Interviewer: What is the target, and where does the binder sit?

Designer: It is a DUF2147 domain-containing protein from Alphaproteobacteria. The binder, a nanobody, sits against largely hydrophobic strands bordered by more polar loops. All structures and binding changes here come from computation, not measurement.

Interviewer: The target sequence is: MRTRVLALIAGLLAAMTPPAAKARGLEGFWRMDDPLEGMQAVLEVYTCRGESTLCGKIAAVVGPNIDRRDYLNNELLRGLKAQRDGTYKGKLKMPVGRLPALNAVVEKRGQNSIHFQACFFGQCRSGTMSRLQ

The starting nanobody is: QVQLVESGGGLVQAGGSLRLSCAASGYLSDDRIVGWFRQAPGKEREGVAAMLLKGGITLYADSVKGRFTISRDKGKNTVYLQMDSLKPEDTATYYCAAGRNNFSESSIDQWGQGTQVTVSS

This is the structural model for those sequences.
């Protein structure tokens, strides 16, 4: 019984690393599912300049309370690197410049949805996004 | 350089509809964001609806979501704002606007002259 369990675990590990799985699943346009203060935002995910990791910026926003300085040239996500377990890890940079960049984890939930989380000293932001392109 | 010309404004009773048009005089590349701002007397100009032309991605202010629809006729190089279920608080001058990376007032590089929409009760 124990020997069969060990063999199954080894087989599952080998089967969970197929070469066809690509990190390109995050590139494109994503909409935040839970808008903040009436703001709707589109995140664009792309390959960082000069790197093999992924970056993300606010590509479009509309809302009555938009602080335009907070959204201009705001590359929120940097250095997203695909992990063997299918998550992406990188940095989330808050638009208010006092805090350091947070460690972010991004997880695909199917082809058209992602979940993200970033924490700093017990304060976490998390949410989902839906693929637009 | 692209020029934007609005049309379709006017006077309408509450609950009515109008369709605004924004004709562009030059090519609008896919990296452009085109949409609409409005300004009521005594208020700041606010974003209403926008389209990122790549992928046809649309965004709306909460105050108009479900009532207004932005659309594009690529062949006519024209962006439309269909305004349904109009309320007196929608009364404003409506401006077509185009930006490149973000659709915020400071990122807009081309403005139309504006068209008046007046919604009477």
């Amino acid at each position: 019984m124990r020997t069969r369990v060990l063999a199954l675990i080894a087989g599952l590990l080998a089967a969970m690393t197929p070469p066809a799985a690509k990190a390109r699943g995050l590139e494109g346009f994503w909409r935040m599912d839970d808008p903040l203060e009436g703001m709707q935002a589109v995140l664009e995910v792309y390959t960082c300049r000069g790197e093999s990791t992924l970056c993300g910026k606010i590509a479009a926003v509309v809302g009555p309370n938009i602080d335009r300085r907070d959204y201009l040239n705001n590359e929120l996500l940097r250095g997203l690197k695909a992990q063997r377990d299918g998550t992406y890890k990188g940095k989330l940079k808050m638009p208010v410049g006092r805090l350091p960049a947070l460690n972010a984890v991004v997880e695909k939930r199917g082809q058209n949805s992602i979940h993200f989380q970033a924490c700093f000293f017990g304060q976490c932001r998390s949410g989902t996004m839906s693929r637009l392109q | 350089q692209v020029q934007l010309v609005e049309s379709g404004g006017g006077l309408v009773q509450a609950g009515g509809s109008l369709r605004l048009s924004c004709a562009a005089s030059g090519y609008l590349s896919d990296d452009r964001i085109v949409g609409w701002f409005r300004q009521a007397p005594g208020k700041e100009r606010e974003g209403v609806a926008a389209m990122l032309l790549k992928g046809g991605i649309t965004l709306y202010a909460d105050s108009v979501k479900g009532r207004f629809t932005i659309s594009r006729d690529k062949g006519k190089n024209t962006v439309y704002l269909q305004m349904d279920s109009l309320k007196p608080e929608d009364t404003a001058t409506y401006y077509c606007a185009a930006g490149r990376n973000n659709f915020s007032e400071s990122s807009i590089d081309q403005w139309g002259q504006g068209t008046q929409v007046t919604v009477s009760s």

Numbering runs sequentially along each chain, without an antibody scheme. The first round gives the binder arginine in place of Lys54, aspartate in place of Gly56 and phenylalanine in place of Asn102. What happens?

Designer: In CDR2, Lys54 rests against target Phe29 and Gly56 has no steady partner; in CDR3, Asn102 hydrogen-bonds to the backbone of target Tyr71. The substitutions are predicted to boost binding greatly, making this the baseline, the design we build on. The pose shifts. Phe102 forms backbone hydrogen bonds with target Ala59 and Val61 and covers target Ala60 and Val62, while binder Gly47 pairs backbones with target Gly63. Arg54 and Asp56 make no lasting contact. Better strand pairing may explain the gain, but no substitution is isolated.

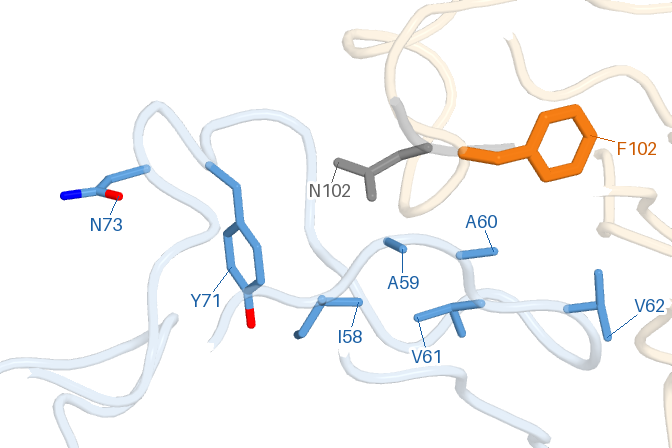
Phenylalanine (orange) in place of Asn102 (gray), with target residues including Ala59 through Val62 and Tyr71 (blue). Each close-up shows one of several predicted models, with close polar atoms joined by dashes; only those that persist from model to model count as bonds in the text.

Interviewer: What about lysine in place of Asn101, asparagine in place of Phe102 and glycine in place of Ser104?

Designer: Binder Asn101 hydrogen-bonds to target Asn74, Phe102 holds the strand, and Ser104 has no steady contact. Predicted binding diminishes sharply. All three replacements only graze the target, and the shifted pose loses binder Gly47's bond, suggesting a loosened hold on the strand.

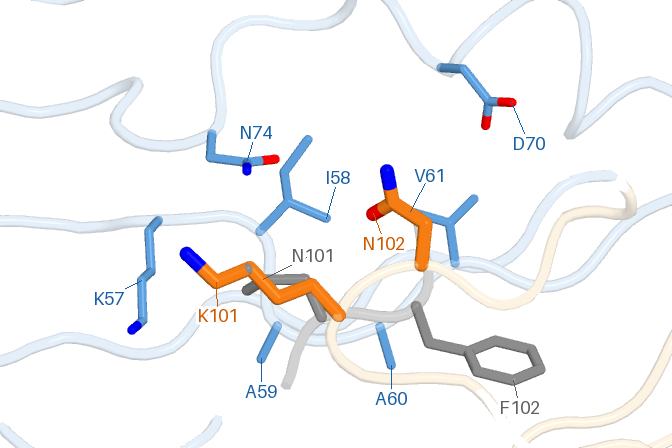
Asparagine in place of Phe102 and lysine in place of Asn101, near target Ala59, Val61 and Asn74.

Interviewer: And aspartate in place of Arg54?

Designer: That arginine has no steady target partner. The substitution is predicted to diminish binding greatly, leaving no reliable pose. Reversing the charge beside binder Asp56 may matter, but the contacts don't explain it.

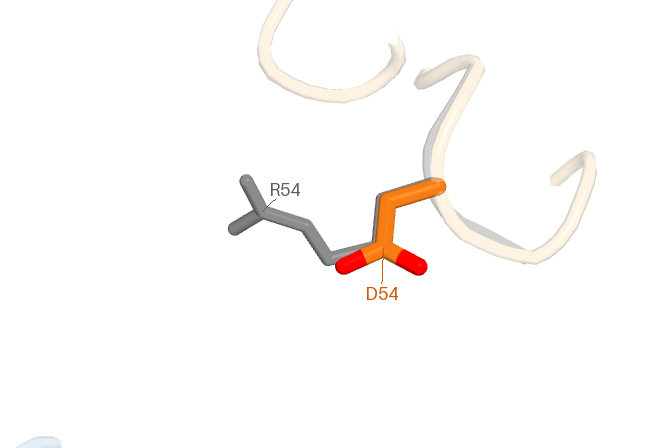
Aspartate in place of Arg54, overlaid on the baseline pose, with no target residue close enough to draw.

Interviewer: How does valine in place of Leu52 fare?

Designer: This CDR2 leucine leans on target Phe29. A large drop in binding is predicted. Valine still meets that ring, and binder Ile33 gains contact with target Ala60, so the contacts offer no clear cause. Leucine's longer reach may fill the space better.

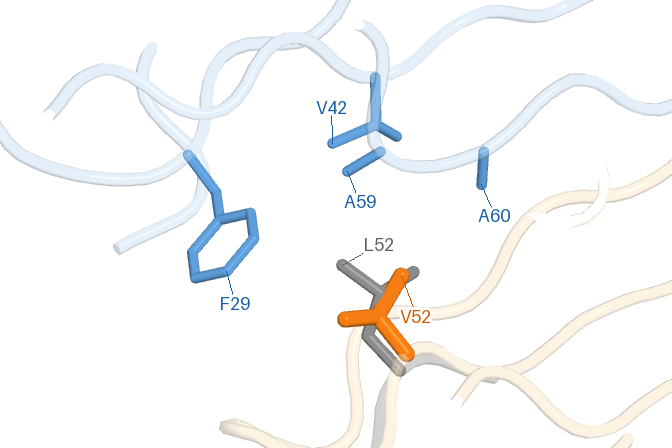
Valine in place of Leu52, near target Phe29, Val42, Ala59 and Ala60.

Interviewer: What does glutamine in place of Phe103 do?

Designer: This CDR3 ring lies against target Val61, Tyr71 and Asn74. Glutamine is predicted to diminish binding. It keeps contact with target Tyr71 and hydrogen-bonds to the backbone of target Ile58, which apparently cannot repay the lost hydrophobic surface.

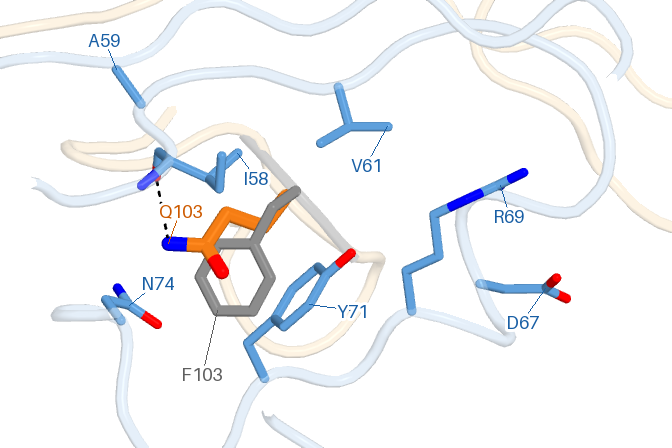
Glutamine in place of Phe103, near target Ile58, Val61, Tyr71 and Asn74.

Interviewer: Next come valine in place of Ile33, arginine in place of Gly55 and asparagine in place of Phe102.

Designer: Ile33, in CDR1, brushes target Ala59 and Ala60; Gly55, in CDR2, brushes target Gln133; binder Phe102 holds the strand. Together the substitutions are predicted to diminish binding severely. Valine's contacts stay faint and arginine reaches target Phe29 and Gln133, but the strand hydrogen bonds from binder positions 47 and 102 disappear. That loss is a plausible cause, though the effects are entangled.

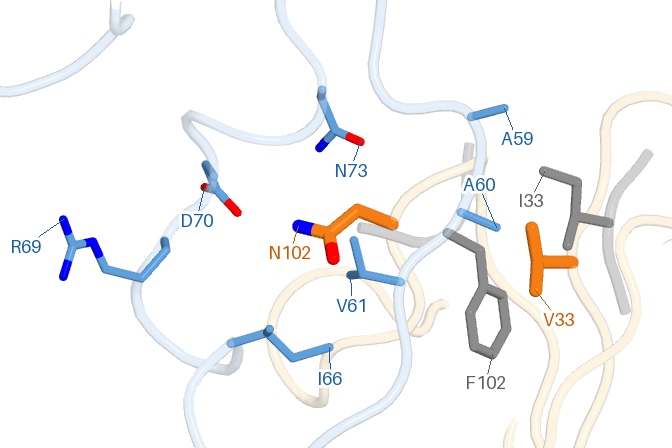
Asparagine in place of Phe102 and valine in place of Ile33, near target Ala59, Ala60 and Val61.

Interviewer: And leucine in place of Phe102, alone?

Designer: The phenylalanine lies along target Ala59 through Val62. Modelled binding diminishes greatly, and no dependable pose emerges. Hydrophobicity alone seems insufficient; the flat ring may help seat the backbone for pairing.

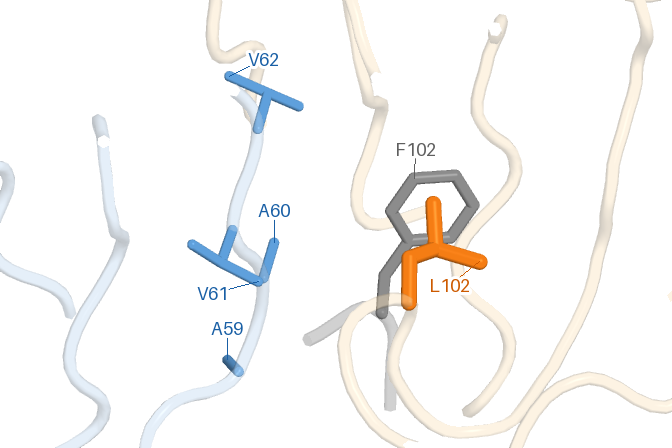
Leucine in place of Phe102, beside target Ala59 through Val62.

Interviewer: What about valine in place of Ile33 by itself?

Designer: Isoleucine only skims target Ala59 and Ala60. Valine is predicted to boost binding and joins the baseline. It settles against target Ala60, perhaps because a smaller branched side chain fits better. Binder Asn101 meets target Ile58, and binder Arg54 forms a salt bridge with target Glu44, though near the like-charged target Lys57. In exchange, binder Phe102 loses target Ala59 and Ala60, and binder Ala61 loses target Val62.

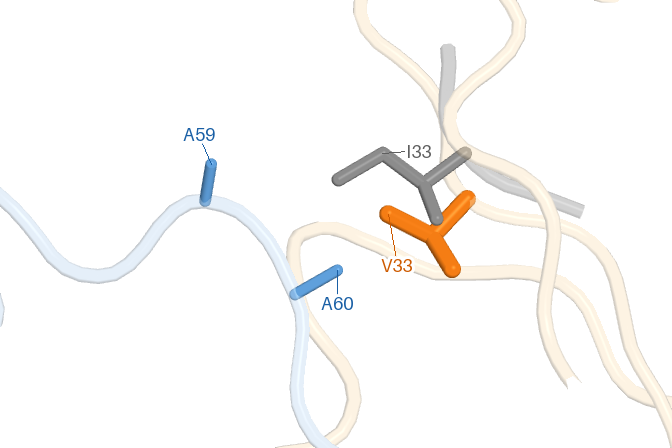
Valine in place of Ile33, beside target Ala59 and Ala60.

Interviewer: This round has leucine in place of Gly55, lysine in place of Ile57 and tyrosine in place of Leu59.

Designer: Within CDR2, Gly55 has no steady partner, Ile57 contacts target Phe29 and Leu132, and Leu59 spans target Gln40 through Val42 and Ala60 through Val62. The combination is predicted to diminish binding. The nanobody adopts a different pose, with tyrosine on target Phe121 and the other replacements unengaged. Added charge and bulk probably suit the original hydrophobic patch poorly.

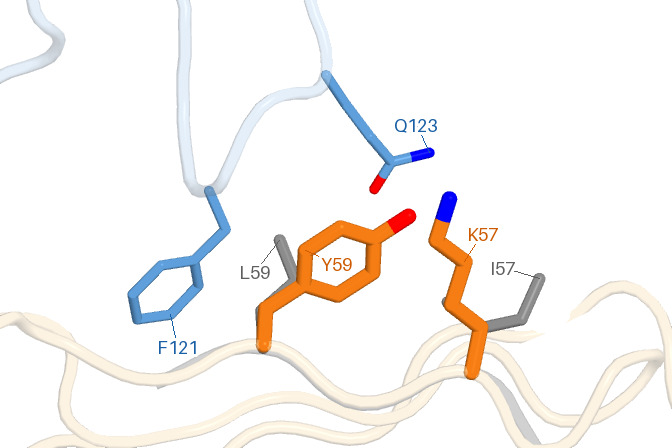
Tyrosine in place of Leu59 and lysine in place of Ile57, with target Phe121 and Gln123 and the old binder overlaid on the new pose.

Interviewer: What follows from glycine in place of Phe103?

Designer: In this baseline the ring touches target Ile58 and Val61. Removing it is predicted to diminish binding greatly. Glycine makes only glancing contacts, and binder Val33, Thr58 and Asn101 lose interactions, although binder Glu105 meets target Asp67. An unfilled space and a floppier loop are likely reasons.

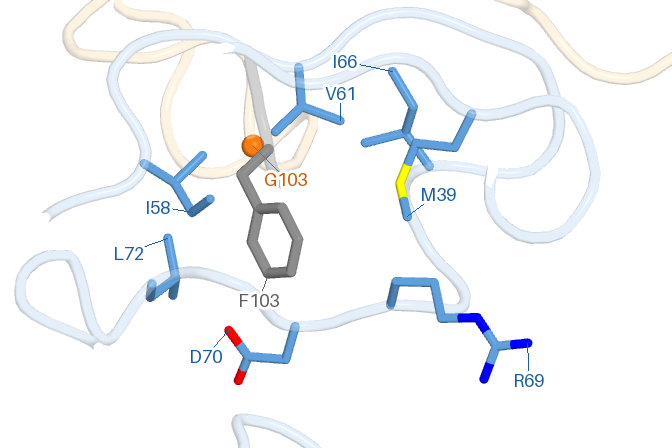
Glycine in place of Phe103, near target Ile58, Val61, Ile66 and Arg69.

Interviewer: Consider isoleucine in place of Arg54, arginine in place of Gly55 and phenylalanine in place of Leu59.

Designer: Binder Arg54 touches target Phe29 and pairs with target Glu44; binder Gly55 is free, and Leu59 bridges the strands. The prediction is sharply diminished binding, without a trustworthy pose. Either the lost salt bridge or crowding on the strands could contribute.

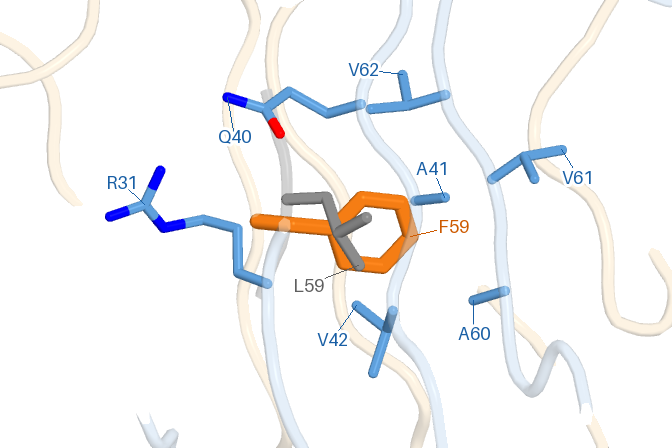
Phenylalanine in place of Leu59, near target Gln40, Val42, Ala60 and Val62.

Interviewer: And tyrosine in place of Val33?

Designer: Valine sits against target Ala60. Tyrosine is predicted to diminish binding greatly, and the pose becomes uncertain. Since valine also outperforms isoleucine, room here is probably limited.

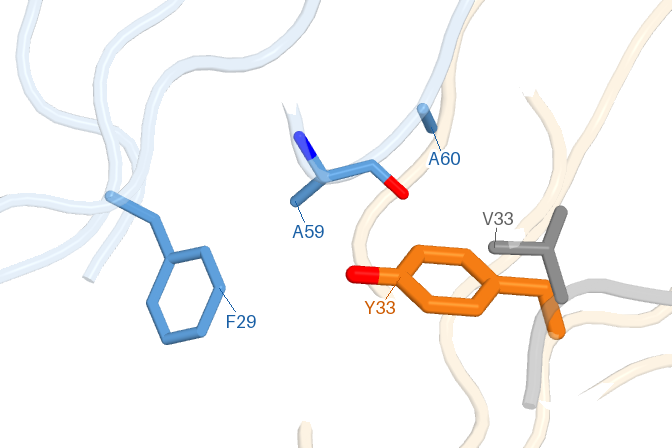
Tyrosine in place of Val33, near target Phe29, Ala59 and Ala60.

Interviewer: How about valine in place of Ile57, phenylalanine in place of Leu59 and tyrosine in place of Phe103?

Designer: The originals contact, respectively, target Phe29 and Leu132, the strands around target Val42 and Val62, and target Ile58 and Val61. Computed binding diminishes steeply, with no credible pose. Each substitution is chemically modest, so exact shape may matter, but none can be singled out.

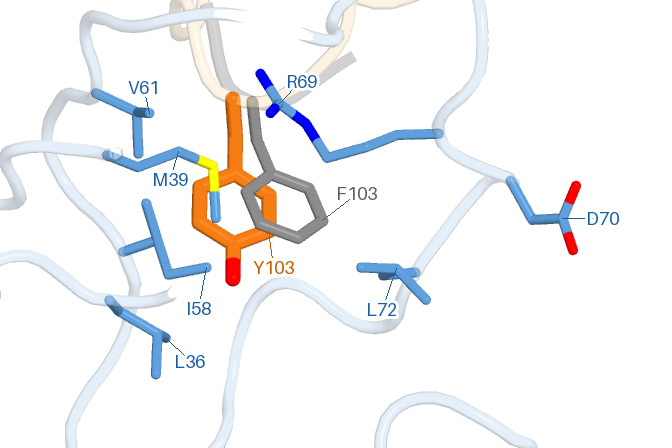
Tyrosine in place of Phe103, overlaid on the baseline pose near target Ile58, Val61 and Arg69.

Interviewer: Then valine in place of Thr58, arginine in place of Leu59 and glycine in place of Ser104?

Designer: Binder Thr58 hydrogen-bonds through its backbone to target Arg31, binder Leu59 covers the strands, and binder Ser104 grazes target Ile66, Arg69 and Tyr71. This set is predicted to diminish binding greatly, and its placement is unresolved. Burying arginine's charge among hydrophobic residues is one possible cost.

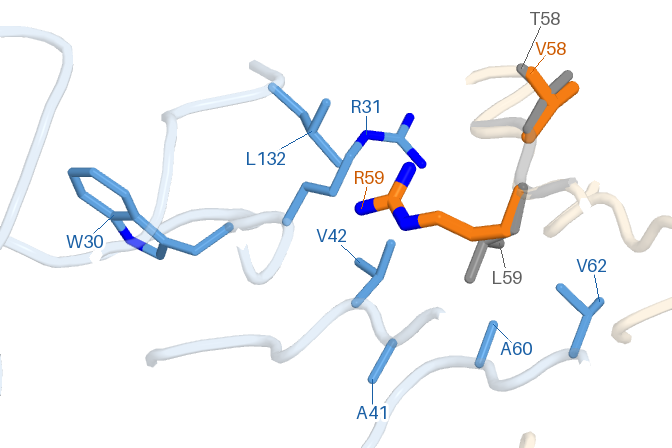
Arginine in place of Leu59 and valine in place of Thr58, overlaid on the baseline pose near target Arg31, Val42 and Val62.

Interviewer: What of alanine in place of Ile57, arginine in place of Phe102 and aspartate in place of Ser104?

Designer: The isoleucine meets target Phe29 and Leu132, the phenylalanine now just brushes target Val61 and Ile66, and the serine skims the target loop. Predicted binding diminishes heavily, again without a reliable pose. Trading hydrophobic surface for charges may be responsible.

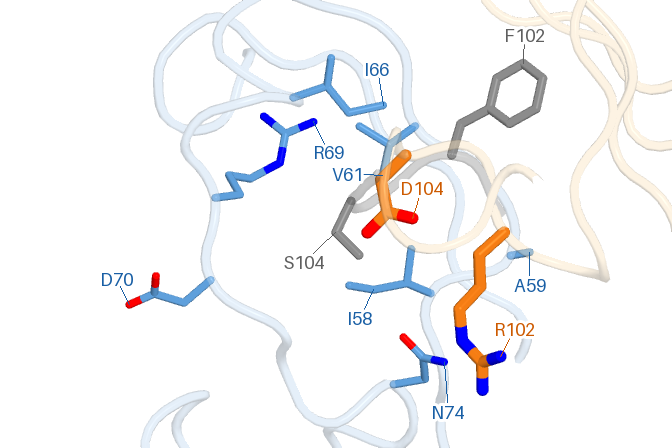
Arginine in place of Phe102 and aspartate in place of Ser104, overlaid on the baseline pose near target Val61, Ile66 and Arg69.

Interviewer: And tyrosine in place of Ser106?

Designer: This CDR3 serine lightly touches target Tyr71. The substitution is predicted to diminish binding. Tyrosine reaches target Arg69, but binder Glu44 loses its salt bridge to target Arg68, and binder Asn101 leaves target Ile58. Accommodating the ring seems to cost more than it gains.

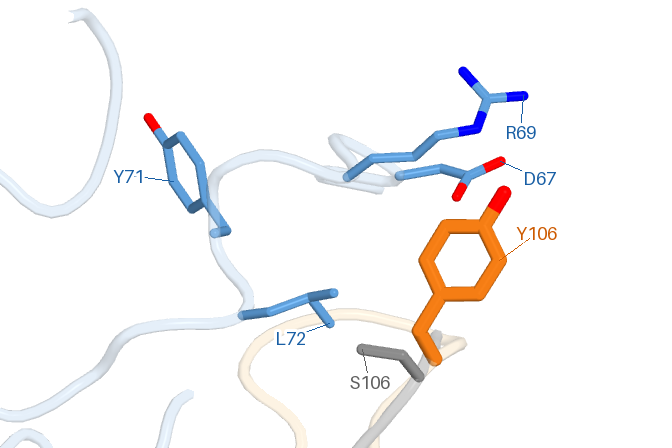
Tyrosine in place of Ser106, near target Asp67, Arg69 and Tyr71.

Interviewer: What happens with isoleucine in place of Phe103?

Designer: The ring rests on target Ile58 and Val61. Binding is expected to diminish. Isoleucine contacts target Ile58 and Tyr71; binder Phe102 and Ala61 regain strand contacts, while binder Val33, Glu44 and Thr58 lose interactions. Like glutamine, it costs less than glycine, suggesting that bulk helps and phenylalanine fits best.

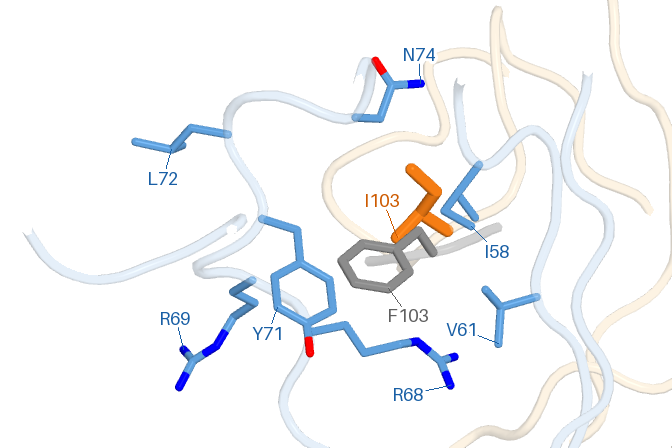
Isoleucine in place of Phe103, near target Ile58, Val61 and Tyr71.

Interviewer: And proline in place of Gly55?

Designer: The glycine has no steady target contact. Proline is predicted to boost binding and is kept. It nestles against target Phe29 and Gln133. Binder Leu52, Asp62 and Asn101 gain target Ala59, Gly38 and Asn74, respectively, while binder Val33 leaves target Ala60 and binder Arg54 loses both charged neighbours. Proline probably adds nonpolar contact while stiffening CDR2.

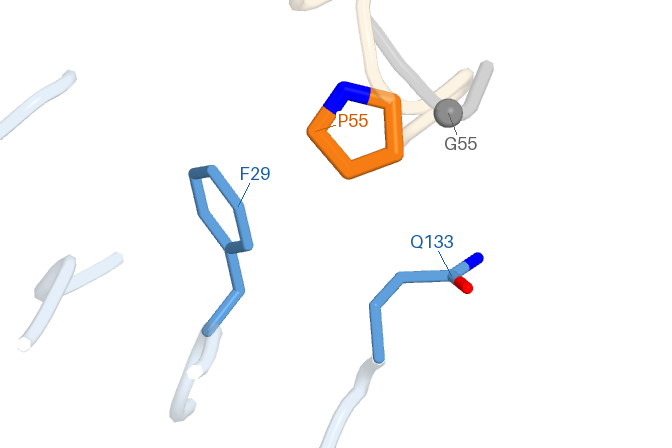
Proline in place of Gly55, beside target Phe29 and Gln133.

Interviewer: Which design is best overall?

Designer: This baseline, carrying Val33, Arg54, Pro55, Asp56 and Phe102, which together are predicted to boost binding greatly over the start. Its sequence is: QVQLVESGGGLVQAGGSLRLSCAASGYLSDDRVVGWFRQAPGKEREGVAAMLLRPDITLYADSVKGRFTISRDKGKNTVYLQMDSLKPEDTATYYCAAGRNFFSESSIDQWGQGTQVTVSS

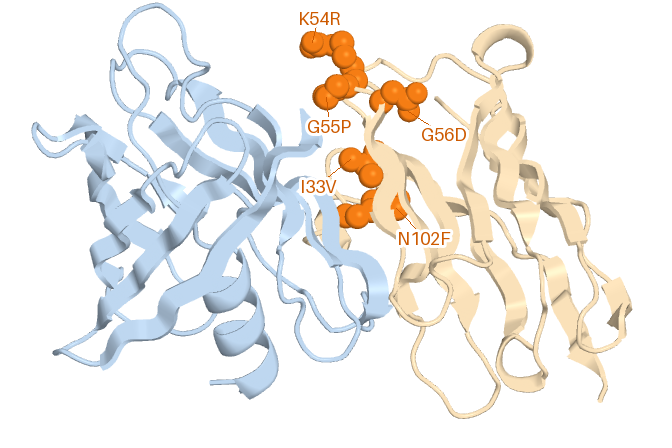
The whole final complex, with the target pale blue, the binder pale orange and side chains that differ from the start as orange spheres.

Interviewer: So what does this target want from a binder?

Designer: The predictions favor closely fitted nonpolar side chains in CDR2: Leu52, Pro55 and Ile57 around target Phe29, and binder Leu59 across the strands. In CDR3 they favor Phe102, pairing its backbone with target Ala59 and Val61, and Phe103, lying among target Ile58, Val61, Tyr71, Leu76 and Pro95. The framework contributes too: binder Glu44 and Arg45 complement the charges of target Arg68 and Asp67, binder Phe37 covers target Ile66, and binder Gly47 pairs with target Gly63.

They also favor a compact valine at binder position 33 and arginine over aspartate at 54. They argue against replacing either CDR3 phenylalanine, shortening binder Leu52, or putting tyrosine at 33 or 106. Charge or aromatic bulk around binder positions 57 and 59 also looks unfavorable, though that evidence comes only from combined substitutions.